# Nanobody substitutions at the surface of a PaaI family thioesterase

The nanobody covers a patch of a PaaI family thioesterase made of helices, strands and loops, including the target's C-terminal tail. The surface mixes aliphatic and aromatic side chains with polar and charged ones.

Target sequence: MSYLEEFKEKNIDMGFNAAMGIEVLELEDDYSKVRIPIKDWEQNPINAVHGGIIFALGDVVGALATWKMGKMVTTQSCHISFLNAAINATDLIGEGRPLHLGKRTYVVDVEIRDTKGTLISKMTNEYHAMNREIV

Starting nanobody: QVQLQESGGGLVQPGGSLRLSCTASESISSLYSVGWYRQISGKERELVARIIIANGGTDYSDSVKGRFTITRDNTKNTVYLQMNSLKRGDTAVYYCNAIMYFHPLSLQIWGQGTQVTVSS

Folding the sequences together gives this model.
Amino acid sequence: MSYLEEFKEKNIDMGFNAAMGIEVLELEDDYSKVRIPIKDWEQNPINAVHGGIIFALGDVVGALATWKMGKMVTTQSCHISFLNAAINATDLIGEGRPLHLGKRTYVVDVEIRDTKGTLISKMTNEYHAMNREIV
Amino acid sequence: QVQLQESGGGLVQPGGSLRLSCTASESISSLYSVGWYRQISGKERELVARIIIANGGTDYSDSVKGRFTITRDNTKNTVYLQMNSLKRGDTAVYYCNAIMYFHPLSLQIWGQGTQVTVSS
Repeated sequence: MSYLEEFKEKNIDMGFNAAMGIEVLELEDDYSKVRIPIKDWEQNPINAVHGGIIFALGDVVGALATWKMGKMVTTQSCHISFLNAAINATDLIGEGRPLHLGKRTYVVDVEIRDTKGTLISKMTNEYHAMNREIV
Repeated sequence: QVQLQESGGGLVQPGGSLRLSCTASESISSLYSVGWYRQISGKERELVARIIIANGGTDYSDSVKGRFTITRDNTKNTVYLQMNSLKRGDTAVYYCNAIMYFHPLSLQIWGQGTQVTVSS
């Protein structure tokens, strides 16, 4: 069973993640890719995607990049740079790549782009690996 | 890995009672919720009853309110579904379900299911 198939079996979309329309496109040993459609309420007054939505996408895709480790994680800290406004975006795509997969701490590099390939945001996310297995 | 084991299913006549048990392989105190879903043949799984572990709050589908009661015993890592006044329409495979919440993800676990058949 692929990582993506395992995720689809175990994932339950609740609350904020369900409202964002999370779609996991790829889930590999050292890489995750997630897409969200952009809804009207997620845009700020200048028609740019609200930074909170960008952050939430990056947080999810970053956690998924650690899936091979088989541990449940929780977000410890994130640093985000907002590099370009996502004006009139229909979708955003997040990509996660692990930088460090330690015993208790995972660090993941995240890039968020629009459908034209423009880099919207860059993140470095730190996750705490819990003593509980996913599988 | 958290595993869920159901027991207590079987054959019962209309108006009868059954008690289902769901035992977790680890402490249930760290789970968000434990509950029961059922799959009537030819239909999608549907919620029957759920208990929120932290505060004991319960949620029941309208079709079972007043007839079914969900309870827990944290010391045995077990959740029970008392099913009274059973009807033929309650015939289904009953699945234990647990939800774990770890920001930013919500994950679920299913048991293997236990058959309940209400028939004369």

Residues are numbered sequentially along each chain, without an antibody numbering scheme. All structures and outcomes here are computed, and none has been confirmed by experiment.

At the start, the binder's CDR3 supplies most of the interface, with help from CDR1 and the N-terminus. Each design is built on the best design so far and compared with it. All substitutions are in the binder.

## Met100 to Gly and Ser106 to Ala

With Met100 to Gly and Ser106 to Ala, both in CDR3, predicted affinity increases. Met100 rests against target Met72 and Arg132, whereas glycine only grazes target Met72 and Val135. Ala106 keeps the backbone hydrogen bond to target Ile12 but loses serine's packing, and binder Tyr101 now reaches target Met130. Less bulk may let the loop settle differently, though neither substitution is tested alone. Both are carried forward.

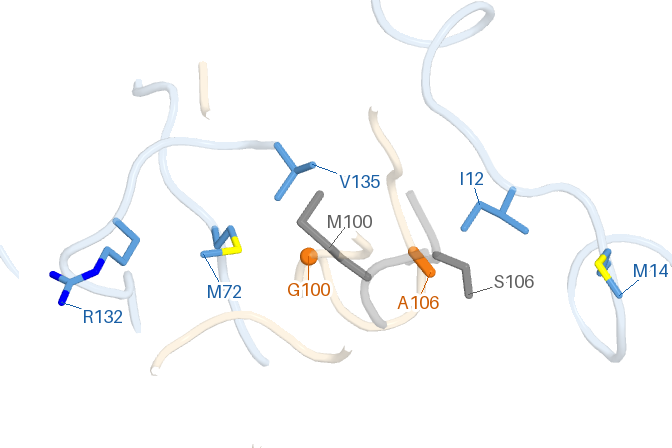
Ser106 to Ala and Met100 to Gly, with old side chains in gray, new ones in orange, and target Ile12, Met14, Met72, Arg132 and Val135 in blue. These views use one predicted model apiece and draw its polar contacts as dashes; the discussion ignores those that don't recur across predictions.

## His103 to Thr and Leu107 to Ile

Changing His103 to Thr and Leu107 to Ile in CDR3 makes predicted binding weaker. Threonine preserves histidine's contacts with target Val73, Thr74 and Thr75 and adds hydrogen bonding to the last. Isoleucine stays on target Lys10 and Trp67 but trades Asn11 and Ile134 for Met72. Its branching near the backbone may fit less well, or the shorter threonine may be responsible. Neither is kept.

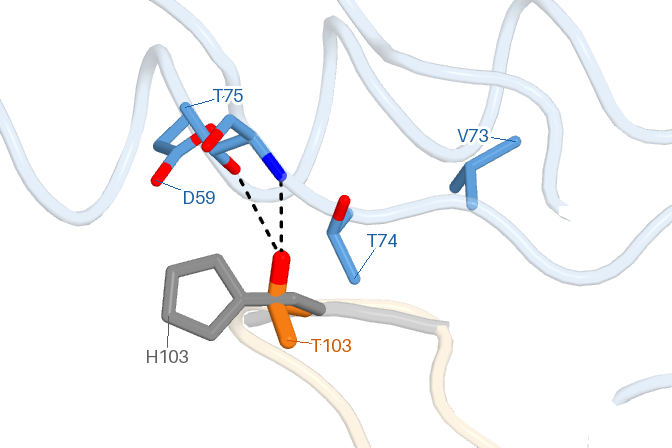
His103 to Thr beside target Asp59, Val73, Thr74 and Thr75.

## Ser30 to Ala and Leu105 to Lys

The design with Ser30 to Ala and Leu105 to Lys ranks far lower and is dropped. Ser30, in CDR1, lies against target Arg132, while Leu105, in CDR3, sits among target Phe7, Val60 and Leu64. The variant cannot be placed reliably, so its contacts are unknown. Burying a charged lysine in that hydrophobic pocket is a plausible cost.

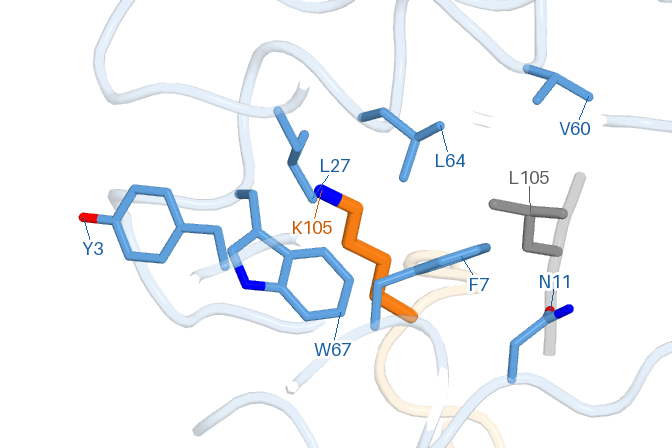
Leu105 to Lys, overlaid on the earlier pose, with target Phe7, Val60, Leu64 and Trp67.

## Ser27 to Trp and Ser30 to Leu

Ser27 to Trp and Ser30 to Leu leave computed binding about the same. Tryptophan leans on target Arg132, which Ser27 hardly reaches, and position 30 moves from that arginine to target Met72 and Asn131. The extra hydrophobic bulk in CDR1 seems to bring no net benefit, and both serines stay.

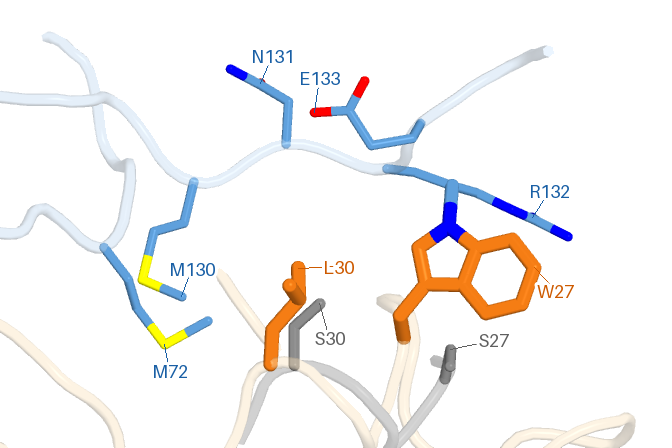
Ser30 to Leu and Ser27 to Trp near target Met72, Asn131 and Arg132.

## Ser30 to Tyr and Leu107 to Asp

Ser30 to Tyr with Leu107 to Asp is strongly disfavored by the calculation. No dependable pose emerges, and the pair is discarded. Beforehand, Ser30 touches target Arg132, and Leu107 nestles against target Lys10, Asn11, Trp67 and Ile134. Aspartate probably cannot replace that nonpolar packing, even with a lysine nearby, although the tyrosine may contribute.

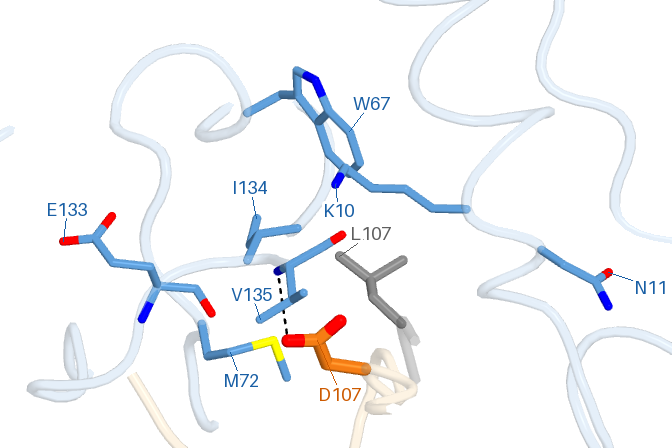
Leu107 to Asp with target Lys10, Asn11, Trp67 and Ile134.

## Pro104 to Asp

Pro104 to Asp, a single CDR3 substitution, makes computed binding go up. Proline contacts target Asp59 and Val60, and its backbone hydrogen-bonds to target Asn17. Aspartate only brushes target Phe16 and Asn17, so local contacts do not explain the gain.

Elsewhere, binder Val2 pairs backbones with target Ile134, and binder Glu26 bonds to the backbone of target Glu133. Binder Tyr101 leaves target Met130, and binder His103 loses its bond to target Val73. Removing proline's backbone constraint may allow this rearrangement. Asp104 is carried forward.

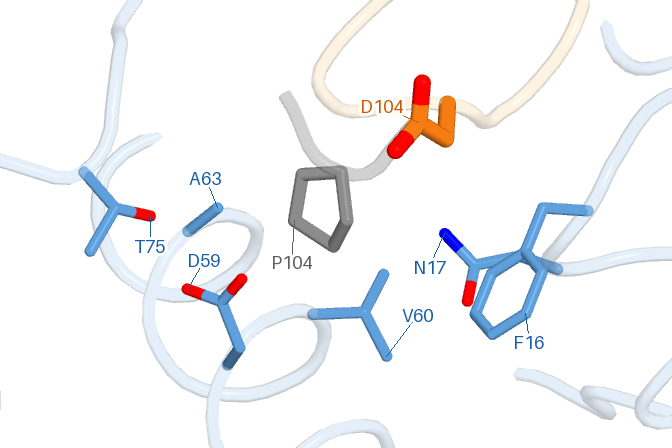
Pro104 to Asp near target Phe16, Asn17, Asp59 and Val60.

## His103 to Ile

With His103 to Ile alone, predicted affinity decreases sharply. In the best design so far, histidine hydrogen-bonds to target Asp59 and Thr75 and fits against target Ala63, Thr74 and Tyr127. The variant has no trustworthy pose. Isoleucine's side chain cannot form hydrogen bonds, which suggests that this partly polar site needs more than hydrophobic filling. Histidine stays.

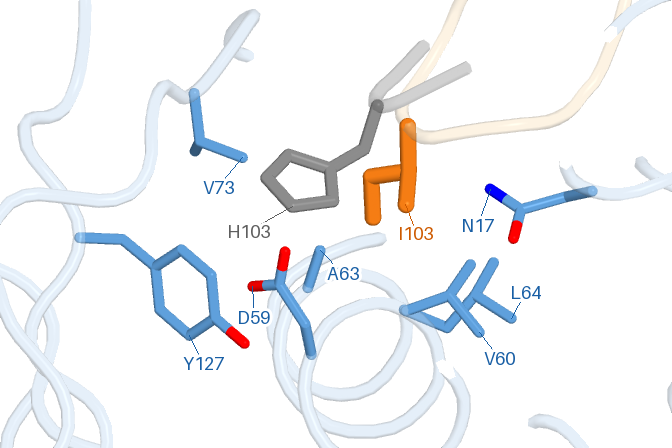
His103 to Ile, superimposed on the earlier pose, with target Asn17, Asp59, Ala63 and Tyr127.

## Leu105 to Gln and Leu107 to Asp

After Leu105 to Gln and Leu107 to Asp, predicted binding is much weaker, and the binder's placement is uncertain. Together the leucines cover target Phe7, Val60, Leu64 and Trp67. Polar replacements would have to shed water to lie on these nonpolar side chains, a likely reason for the loss. Both leucines remain.

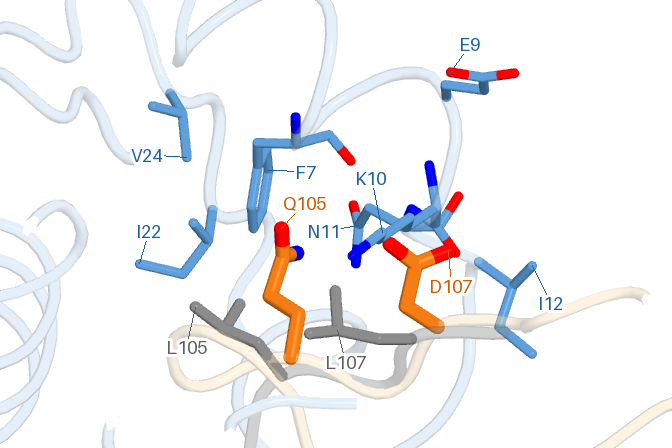
Leu105 to Gln and Leu107 to Asp, overlaid on the earlier pose, with target Phe7, Lys10, Asn11 and Ile22.

## Tyr32 to Met and Phe102 to Leu

Combining Tyr32 to Met in CDR1 with Phe102 to Leu in CDR3 gives a design that ranks lower. Position 32 switches from target Met14 to Met72. Leucine keeps phenylalanine's contacts with target Ala63, Leu64, Trp67, Val73 and Ile134 but loses Met72. Hydrogen bonding to the target's tail shifts from binder Gln1, Val2 and Glu26 to binder residues 29 to 31. Losing either aromatic ring could be the cause, and the pair is set aside.

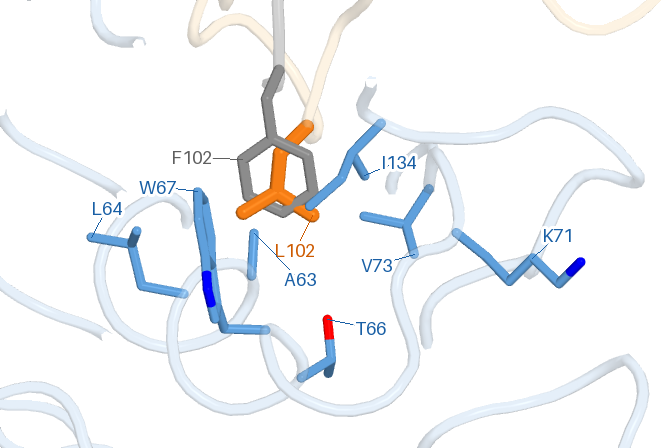
Phe102 to Leu among target Ala63, Leu64, Trp67, Val73 and Ile134.

## Asp104 to Arg and Leu107 to Phe

With Asp104 to Arg and Leu107 to Phe, computed binding goes down steeply, and no reliable complex is predicted. Asp104 makes little contact, whereas Leu107 sits against target Phe7, Lys10, Asn11 and Trp67. A rigid ring may crowd that site, or the charge reversal may disturb the loop. Neither substitution is retained.

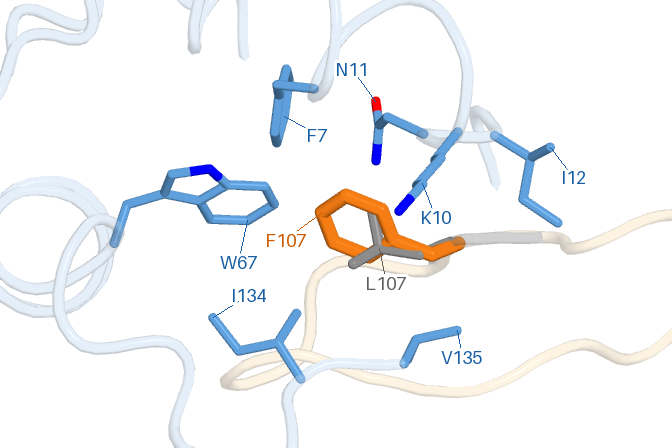
Leu107 to Phe beside target Phe7, Lys10, Asn11 and Trp67.

## Leu105 to Lys and Leu107 to Pro

Leu105 to Lys together with Leu107 to Pro ranks far lower and is not kept. The binder adopts a different pose, in which neither new residue holds a consistent contact, so the leucines' packing around target Phe7 is gone. Lysine probably resists burial, while proline may distort the neighboring backbone that pairs with the target.

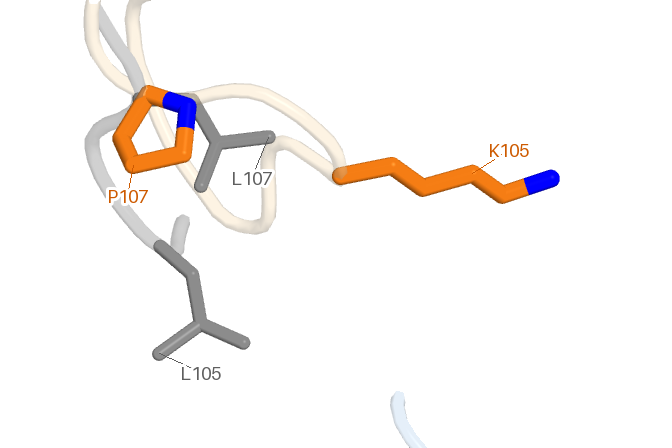
Leu107 to Pro and Leu105 to Lys, with the old binder laid onto the new pose and no target residue near enough to draw.

## Glu26 to Ser and Gly100 to Ile

For Glu26 to Ser and Gly100 to Ile, predicted affinity decreases. Serine removes a negative charge from CDR1 near target Glu133, but also gives up the packing and hydrogen bond with that residue. Isoleucine reaches target Met72, while binder Tyr32 and His103 lose contact with target Met14 and Thr74, respectively. The lost bond or the renewed bulk at position 100 may be responsible. The best design so far is unchanged.

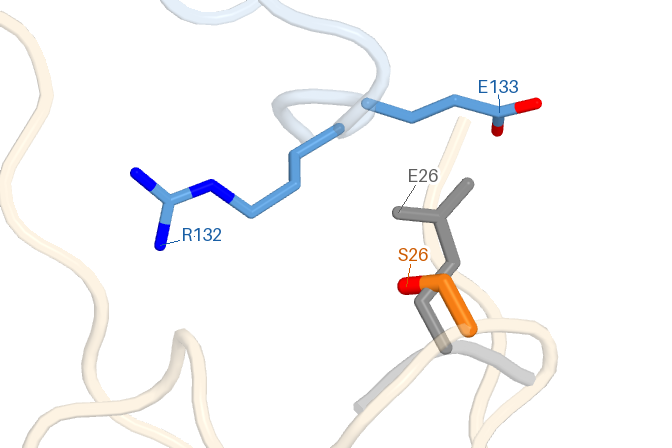
Glu26 to Ser near target Arg132 and Glu133.

## His103 to Tyr and Leu107 to Trp

His103 to Tyr plus Leu107 to Trp is heavily disfavored by the calculation. Tyrosine still hydrogen-bonds to target Asp59 but no longer engages target Asn17, Thr75 or Tyr127. Tryptophan lies on target Lys10 and Ile12, having left Phe7, Asn11 and Trp67. Contacts with the target's tail also rearrange. One or both rings may be too large for their sites, and both are dropped.

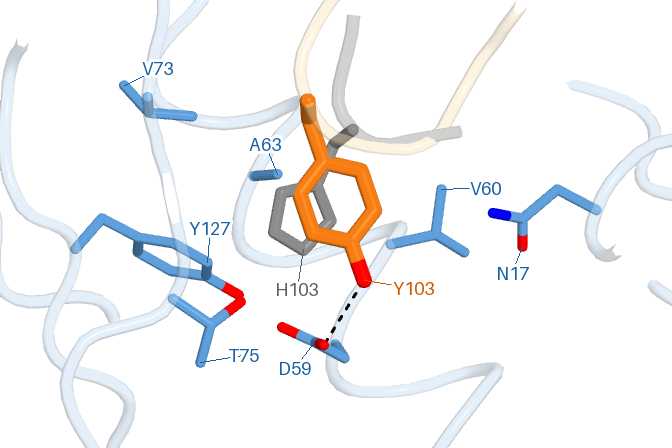
His103 to Tyr with target Asn17, Asp59, Thr75 and Tyr127.

## Glu26 to Arg and Asp104 to Tyr

Glu26 to Arg and Asp104 to Tyr give weaker predicted binding. Arginine turns the like-charge pairing with target Glu133 into a salt bridge, while tyrosine only skims target Asn17. Binder Val2 loses its backbone bond to target Ile134. Any benefit from the salt bridge is apparently outweighed, and neither substitution is adopted.

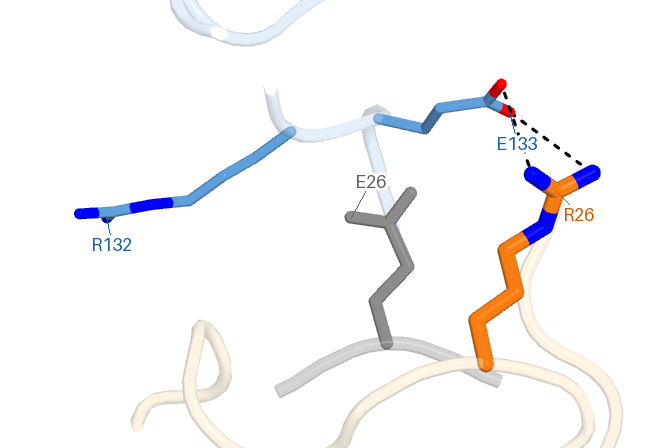
Glu26 to Arg beside target Arg132 and Glu133.

## Tyr101 to Pro and Leu105 to Phe

With Tyr101 to Pro and Leu105 to Phe, both in CDR3, predicted binding is stronger. Phenylalanine retains leucine's contacts with target Phe7, Asn17, Val60 and Leu64 and extends to Ile22. Position 101 moves from target Met14 to Met72, and binder His103 regains its backbone bond to target Val73 while losing the one to Asn17. A fuller pocket, a stiffer loop or both may explain the gain. Both substitutions are kept.

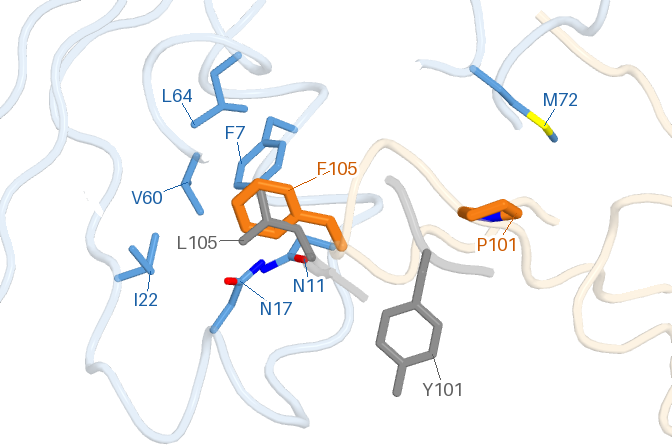
Leu105 to Phe and Tyr101 to Pro with target Phe7, Ile22, Val60, Leu64 and Met72.

## The combined substitutions

The best design overall carries Met100 to Gly, Tyr101 to Pro, Pro104 to Asp, Leu105 to Phe and Ser106 to Ala. It ranks far higher than the start, and its interface is predicted with confidence.

Final nanobody: QVQLQESGGGLVQPGGSLRLSCTASESISSLYSVGWYRQISGKERELVARIIIANGGTDYSDSVKGRFTITRDNTKNTVYLQMNSLKRGDTAVYYCNAIGPFHDFALQIWGQGTQVTVSS

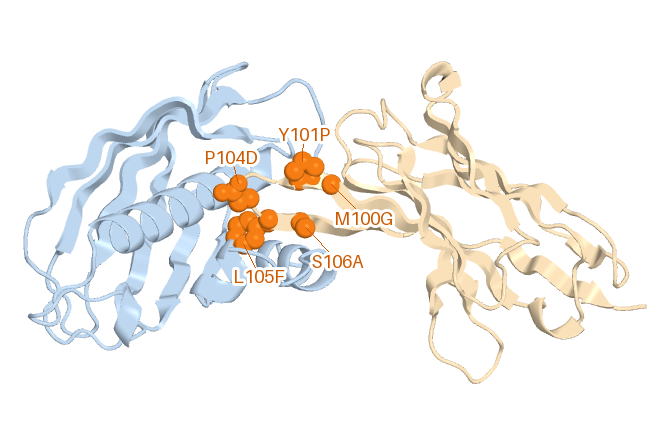
The final complex, with the target in pale blue, the binder in pale orange and side chains that differ from the start as orange spheres.

## What this target wants from a binder

The predictions favor a CDR3 with hydrophobic side chains around a polar anchor. Binder His103 is that anchor, hydrogen-bonding to target Asp59 and Thr75. Binder Phe105 fills the pocket lined by target Phe7, Ile22, Val60 and Leu64, while binder Phe102 and Leu107 cover target Trp67. Backbone hydrogen bonds join binder Ala106, Gln108 and Val2 to target Ile12, Lys10 and Ile134, respectively.

Around these, the calculation favors binder Gly100, Pro101 and Asp104, possibly for the loop shape they allow, though only Asp104 is tested alone. No design with a CDR1 substitution ranks higher.

The predictions argue against polar or charged side chains at binder positions 105 and 107, and against replacing His103. Every design that changes Leu107 ranks lower, even with another hydrophobic residue, although each also carries a second substitution.